Client: My target is 2-amino-4-hydroxy-6-hydroxymethyldihydropteridine pyrophosphokinase from Prosthecochloris: MALHTAYIGAGSNIGDRMDHLAKAYHRLLHTPGIENAAASSAYISEPLGITDQEMFTNMVFMLRTTLSPEQLLRICQDTETALGRPRQHERWGPRVIDLDILFFDTLQLTTPELVIPHPELHKRKFVLLPLLDIADPYHPALAKNARKLLEECPDTSKVMQQKGAPEAPF

The starting design is a 70-residue minibinder: MRRRLRRLRRRFRRLRRELTPEEREDVERQGKSLWAMLFGGPGRSRESIEVEVYEFMIELAEKILRRRRR

Folding the sequences together gives this model.
């Protein structure tokens, strides 16, 4: 079966954001058809002067996968559902994690359920910065690599890399 | 927890010997990514994070070895 490369934008703005991102990463890697992965550093952003409680933490995951784009979308949706709502018994609360397909190889796809490359990625620093930590993919519709897209990005928001962890003991 | 961590480290070292150099690199890279994410969150002890990361890497290594037998 063919092995594809997909980039997933992962974001959380509720509760322990890094724990939610870690759980998503763990769950994706244990899904059949996802063969391995890499993860960017985390980046923190504020939408327009909102409080700490609304700050987003964003990462990008690179996945090596045998799944189709539609299968990968369902896996992302299943992962969002599995991580659920905040611990409080709140049935209408927002999801704790968002997972968006940014790229799937060099595919251009437009359906009511799925647009690849993601239609907003080139306009968002909180996507482009973590993506460039791990890759510089070519955008087939814009005919530019992600580095060039960042250089031309109109987004003026503050996006800061979260400070690194100490070296792992292995 | 310390006894559990020692057992997990020992188990991973044994599994690691069964992996190719490329497989070791993949498993350890993925483990380092999880480490960084968990360390970035509040309220976790270093030891608790190590346990979770070693469990994760053991699971990945076992998955690789099971596939090789098929």
């Amino acid at each position: 079966m063919a092995l594809h490369t997909a980039y997933i934008g992962a974001g959380s703005n509720i509760g322990d954001r890094m724990d939610h991102l870690a759980k998503a990463y763990h769950r994706l890697l244990h899904t059949p058809g996802i063969e391995n992965a890499a993860a960017s550093s985390a980046y923190i952003s504020e939408p327009l002067g909102i409080t700490d409680q609304e700050m987003f933490t964003n990462m990008v995951f690179m996945l090596r996968t045998t799944l189709s784009p539609e299968q990968l979308l369902r896996i992302c949706q299943d992962t969002e559902t599995a991580l659920g709502r905040p611990r409080q018994h709140e049935r209408w609360g927002p999801r704790v994690i968002d997972l968006d397909i940014l790229f799937f190889d060099t595919l251009q796809l437009t359906t009511p359920e799925l647009v690849i490359p993601h239609p907003e990625l080139h306009k968002r620093k909180f996507v482009l910065l973590p993506l460039l930590d791990i890759a510089d993919p070519y955008h087939p519709a814009l005919a530019k690599n992600a580095r060039k897209l960042l250089e031309e990005c109109p987004d003026t928001s503050k996006v800061m890399q979260q400070k690194g962890a100490p070296e792992a003991p292995f | 927890m310390r006894r559990r961590l020692r057992r997990l480290r020992r188990r991973f070292r044994r599994l690691r010997r069964e992996l190719t150099p490329e497989e070791r690199e993949d498993v350890e890279r993925q483990g380092k990514s999880l480490w960084a994410m968990l360390f970035g969150g509040p309220g976790r002890s270093r030891e608790s994070i190590e346990v979770e990361v070693y469990e994760f890497m053991i699971e990945l290594a076992e998955k690789i070895l099971r596939r090789r037998r098929r």

Where does it sit?

Consultant: Its second and third helices lie against the target's helical stretch from M18 to H30, the neighbouring strand from E35 to A39, and the tail from A165 to F170. The loop between those binder helices approaches target D16. All structures and binding changes here are computational predictions, not observations.

Client: Is K32R a neutral change as far as binding goes?

Consultant: No, it's predicted to be beneficial. Binder K32, in the second helix, rests against target F170. Arginine keeps that contact and also reaches target A168, so its broad, flat end may cover the tail better. K32R enters the parent sequence, the best design so far, on which each new variant is built.

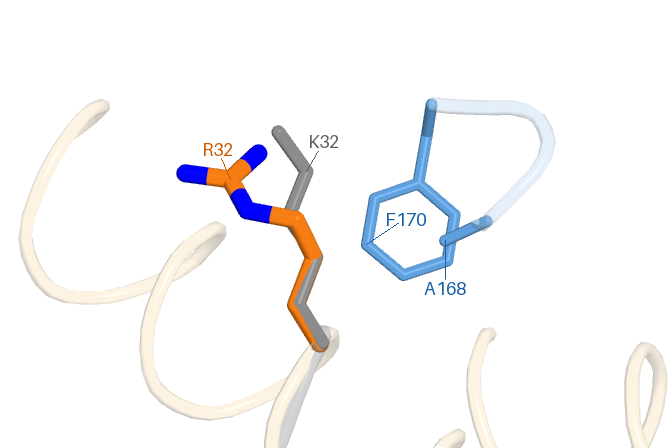
K32R beside target A168 and F170, with the old side chain gray, the new one orange and target residues blue. In every panel, a dashed line is a polar contact in that particular model; the text follows the consensus of the predictions, so the two can differ.

Client: Is S33N harmful or helpful?

Consultant: Very harmful, the predictions suggest. The small serine in the second helix sits against target Y25. Asparagine hydrogen-bonds to that tyrosine and touches target A39, and binder D26 and L60 gain contacts too. Those gains don't explain the decline, though the larger amide may crowd a tight spot. Serine stays.

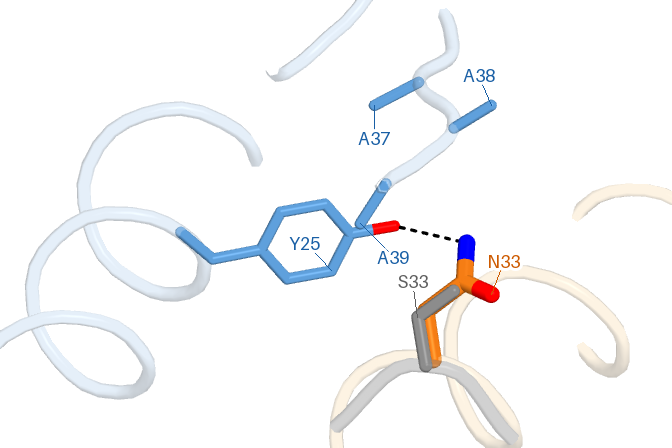
S33N with target Y25, A37, A38 and A39.

Client: How would you characterise the impact of W35Y on the bound state?

Consultant: The modelled bound state is strongly destabilised. Binder W35, in the second helix, hydrogen-bonds to the backbone of target P166 and lies along E167, A168 and P169. Tyrosine picks up target F170 but loses P166 and E167. It probably cannot reproduce the tryptophan's combination of a broad ring and a well-placed NH donor.

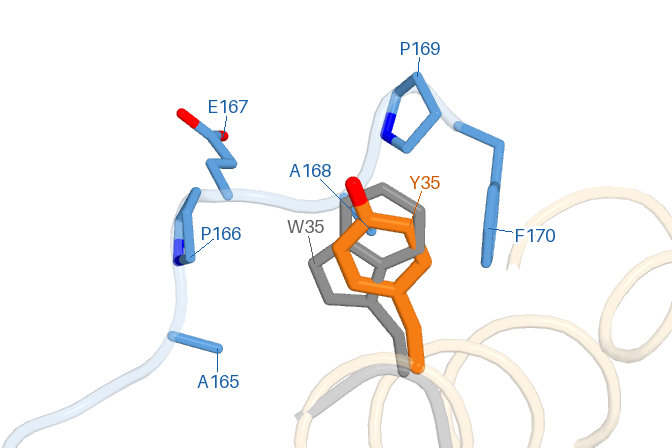
W35Y with the target tail from A165 to F170.

Client: If we introduced M37I, should we expect the binder to improve?

Consultant: No, expect a steep decline. Binder M37, in the second helix, nestles among target M18, L21, A22, Y25 and M59. Isoleucine touches the same residues, so the contacts alone offer no explanation. Flexible, unbranched methionine may fit this hydrophobic pocket better than a side chain that branches near the backbone.

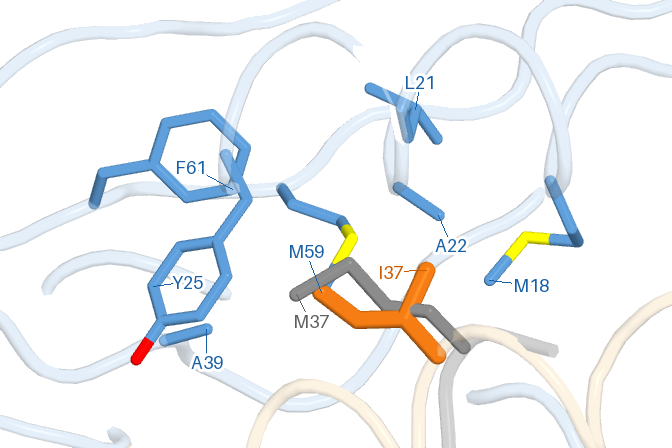
M37I among target M18, L21, A22, Y25 and M59.

Client: Is G41K+E50L neutral for binding?

Consultant: No, it's predicted to be highly detrimental. Binder G41, in the loop, only grazes target D16 and M18, whereas lysine forms salt bridges with target D16 and D19. In the third helix, leucine keeps the glutamate's contact with target P169. Meanwhile, binder W35 loses target E167 and binder P42 loses target D16. The loop may need glycine's flexibility, but neither substitution can be blamed separately.

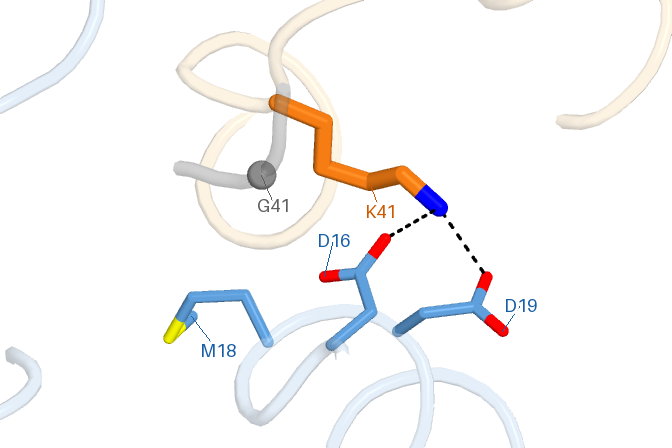
G41K with target D16, M18 and D19.

Client: Does E52I harm or help?

Consultant: Neither, going by the prediction. Binder E52, in the third helix, just brushes target H26, and isoleucine makes no lasting contact. Binder R44 gains a salt bridge to target D19, while binder E59 loses its hydrogen bond to target H26. Position 52 seems peripheral, and the parent sequence keeps glutamate.

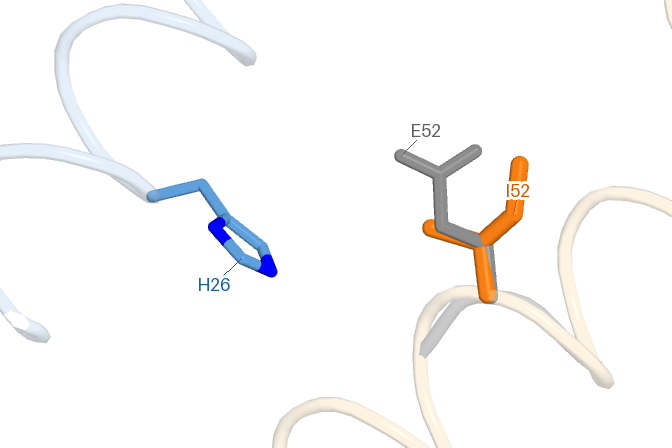
E52I near target H26.

Client: What does L38V do to the bound state?

Consultant: It destabilises it in the model. Binder L38, in the second helix, leans on target A22, which the shorter valine hardly reaches. Binder R32 also loses target A168. Leucine's length is probably needed to meet such a small target side chain.

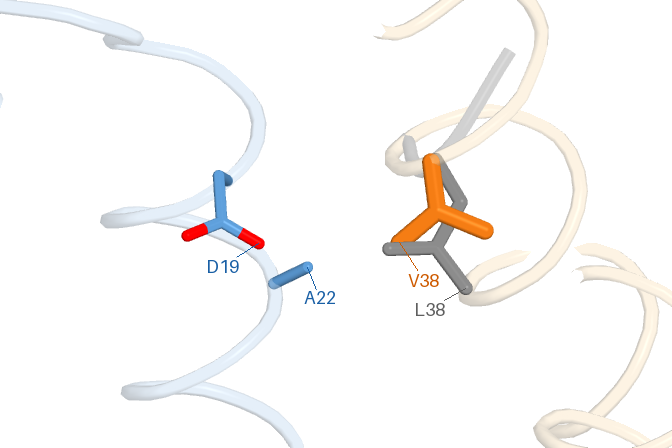
L38V with target D19 and A22.

Client: If we introduced M57V, should we expect improvement?

Consultant: No, expect no meaningful change. Methionine and valine both contact target F170 from the third helix, and binder Y54 adds a contact with target P169. A smaller hydrophobic side chain seems sufficient here, but without a gain, methionine stays.

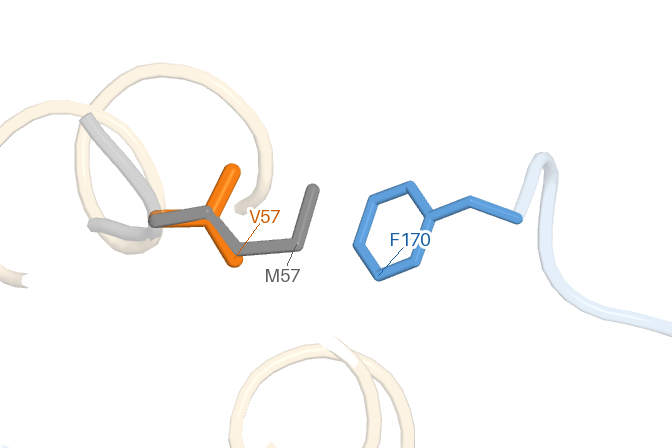
M57V beside target F170.

Client: Is L60H a neutral substitution?

Consultant: No, it's expected to be very detrimental. Binder L60, in the third helix, lightly touches target L29 and H30, while histidine skims target H30 and E35. Contacts along the target strand rearrange, and binder R29 loses its hydrogen bond to the backbone of target A37. A polar ring may sit poorly in this partly hydrophobic space and disturb its neighbours.

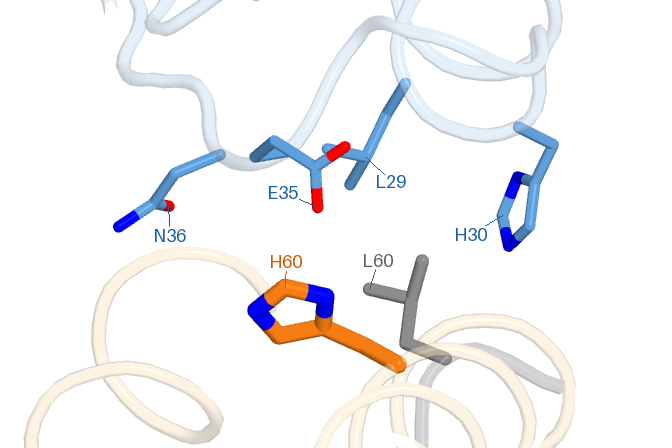
L60H with target L29, H30, E35 and N36.

Client: Is K63L harmful or helpful?

Consultant: Severely harmful, as predicted. From the third helix, binder K63 hydrogen-bonds to the backbone of target L29 and I34. Leucine has no side-chain donor to offer those carbonyls, which is a plausible cause. The variant's placement on the target is too uncertain to describe its contacts.

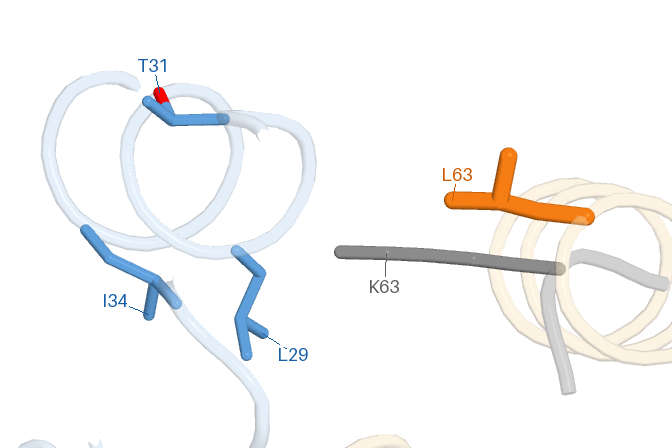
K63L with target L29, T31 and I34.

Client: How would you characterise the impact of M57I on the bound state?

Consultant: The computed bound state is essentially unaltered. Isoleucine preserves methionine's contact with target F170, as valine does, and binder Q30 gains a hydrogen bond to target Y25 involving the backbone. Position 57 appears to need hydrophobic contact more than a particular shape. The parent sequence is unchanged.

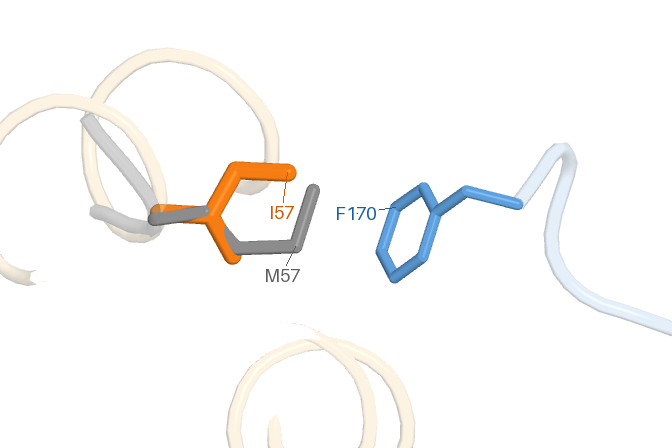
M57I beside target F170.

Client: Should we expect G40D to improve the binder?

Consultant: No, expect a large decline. Binder G40, at the end of the second helix, makes only glancing contact with target M18 and Q162. Aspartate presses against M18 and hydrogen-bonds to Q162, but binder W35 loses target E167. A charge beside methionine may be costly, or the turn may need a backbone shape that favours glycine.

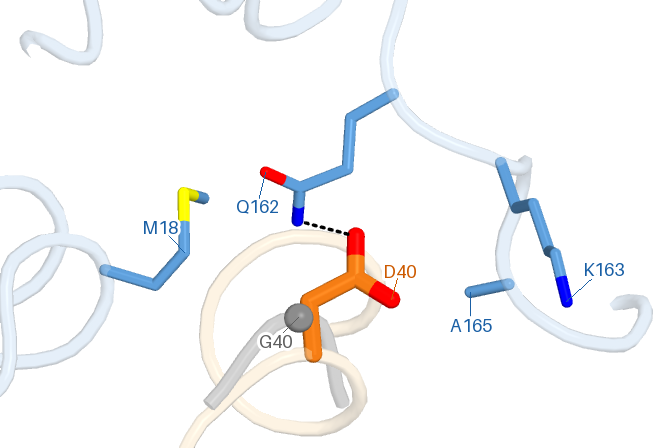
G40D with target M18, Q162, K163 and A165.

Client: Is L34Y neutral as far as binding goes?

Consultant: No, the prediction is that it's beneficial. Binder L34, in the second helix, contacts only target A22. Tyrosine keeps that contact and extends to target Y25 and H26, probably filling spare room along the helix with a ring that suits those aromatic neighbours. L34Y joins K32R in the parent sequence.

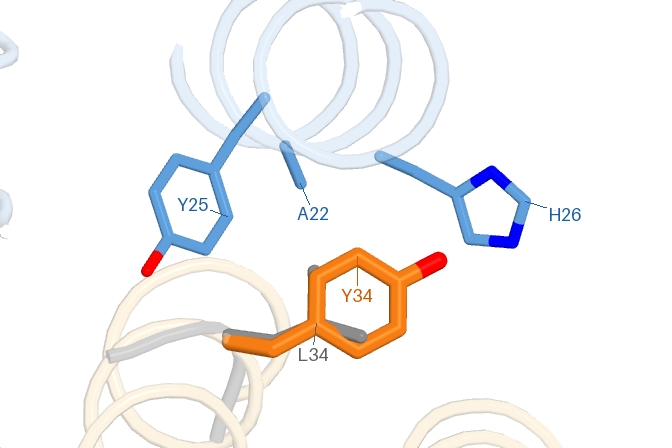
L34Y against target A22, Y25 and H26.

Client: Is I64A+R67I harmful or helpful?

Consultant: Helpful, according to the model. Both lie in the third helix, where neither isoleucine nor alanine at 64 makes sustained target contact. At 67, arginine's salt bridge with target E35 gives way to isoleucine resting against that residue. Binder K63 gains a hydrogen bond to the backbone of target E35, while binder E59 loses its bond to target H26. The helix end may settle more snugly, though neither substitution can take the credit alone. Both are carried forward.

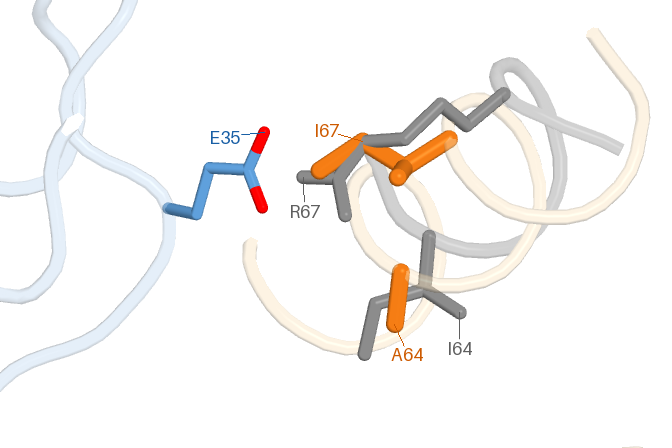
I64A+R67I near target E35.

Client: What is the impact of S33N on the bound state of this parent sequence?

Consultant: The predicted bound state is greatly destabilised. Asparagine trades serine's contact with target Y25 for one with A39. Binder D26 gains a hydrogen bond to target N36, but binder Q30 loses its contact there, and binder I67 loses target E35. The decline in both backgrounds suggests there is little room at position 33.

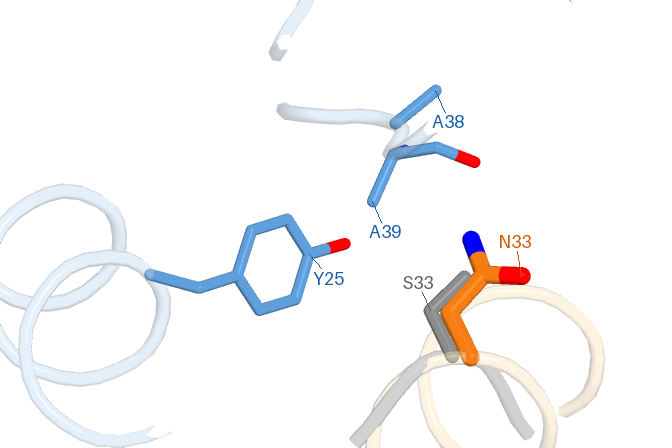
S33N with target Y25, A38 and A39.

Client: If we introduced W35Y now, should we expect improvement?

Consultant: No, expect a sharp decline. Tyrosine keeps target A168 and P169 but again gives up E167 and the hydrogen bond to P166. Binder Y34 also loses target Y25, and binder K63 and I67 lose target E35. Tryptophan may help position the whole binder.

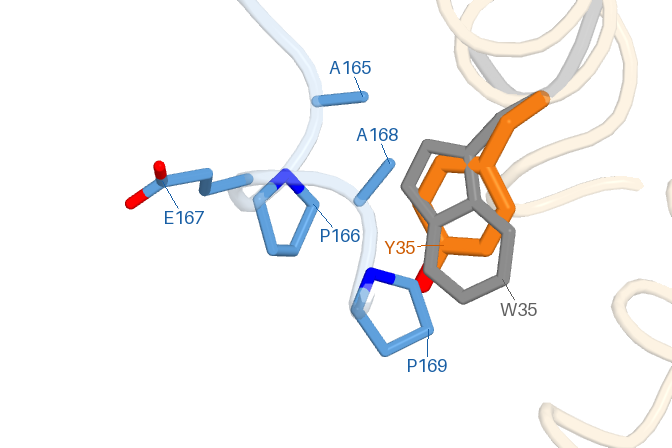
W35Y with the target tail from A165 to P169.

Client: Is K63L neutral in this background?

Consultant: No, it's computed to be highly detrimental. Lysine now hydrogen-bonds to the backbone of target L29, I34 and E35, whereas leucine merely grazes L29. Binder Y34 loses target Y25, and binder I67 loses target E35. New hydrogen bonds from binder D26 and R29 to target N36 apparently cannot replace the lysine anchor.

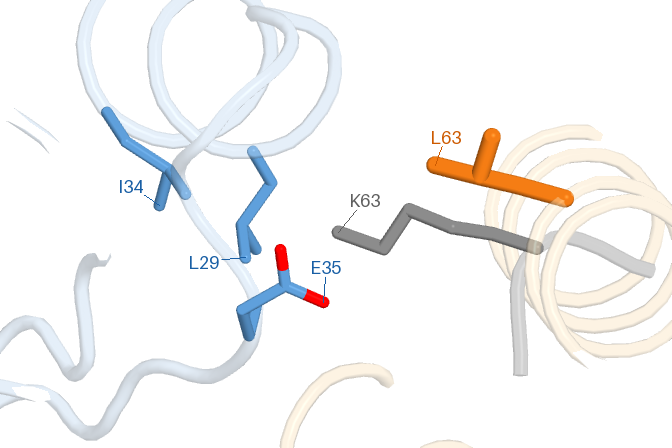
K63L with target L29, I34 and E35.

Client: Does E50R harm or help?

Consultant: It harms, by the prediction. Arginine touches target P169 just as glutamate does. Binder E59 regains its bond to target H26, but binder Y34, W35 and K63 lose contacts with target Y25, E167 and E35, respectively. The charge reversal may shift the binder, though the local contact doesn't show why. Glutamate stays.

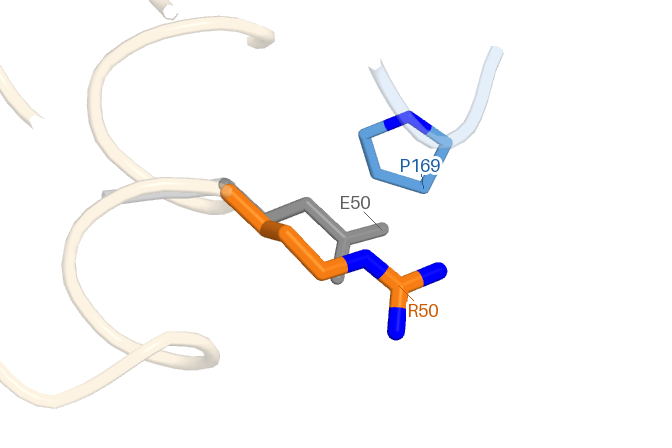
E50R beside target P169.

Client: How does P42E affect the bound state?

Consultant: The modelled bound state is stabilised. Binder P42, in the loop, rests on target D16. Glutamate keeps that contact and adds a hydrogen bond involving the backbone, despite bringing like charges together. Replacing proline frees a backbone NH, which may explain the gain better than the acidic side chain does. P42E is kept.

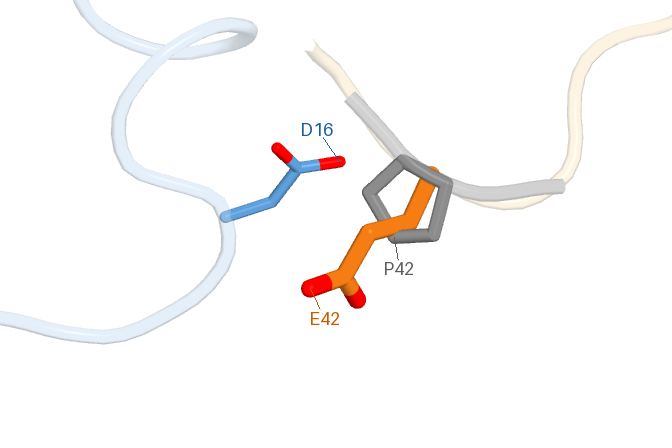
P42E beside target D16.

Client: Which design comes out best overall?

Consultant: The one carrying K32R+L34Y+P42E+I64A+R67I. It is predicted to bind much better than the starting design, and its interface is modelled with confidence: MRRRLRRLRRRFRRLRRELTPEEREDVERQGRSYWAMLFGGEGRSRESIEVEVYEFMIELAEKALRIRRR

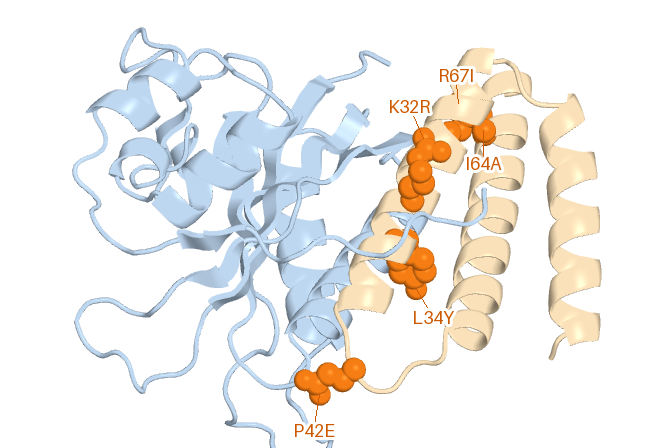
The whole final complex, with the target pale blue, the binder pale orange and side chains that differ from the start as orange spheres.

Client: What does this target want from a binder?

Consultant: Against the target helix, the predictions favour a small serine at binder position 33, tyrosine at 34, flexible methionine at 37 and leucine at 38. Binder F56 and E59 also contact that helix throughout, though no variant tests them.

Along the target tail, they favour arginine at binder position 32 and tryptophan at 35, with its bond to the backbone of target P166. Position 57 accepts methionine, valine or isoleucine against target F170.

Near the target strand, they favour leucine at binder position 60, lysine at 63 to bond with backbone carbonyls, and alanine at 64 paired with isoleucine at 67. Beside target D16, glutamate beats proline at binder position 42, possibly through its backbone.

They argue against asparagine at binder position 33, tyrosine at 35, branching near the backbone at 37 or 38, aspartate at 40, arginine at 50, histidine at 60, leucine at 63, and G41K+E50L. An added hydrogen bond or salt bridge is no guarantee of better predicted binding when the surrounding fit suffers.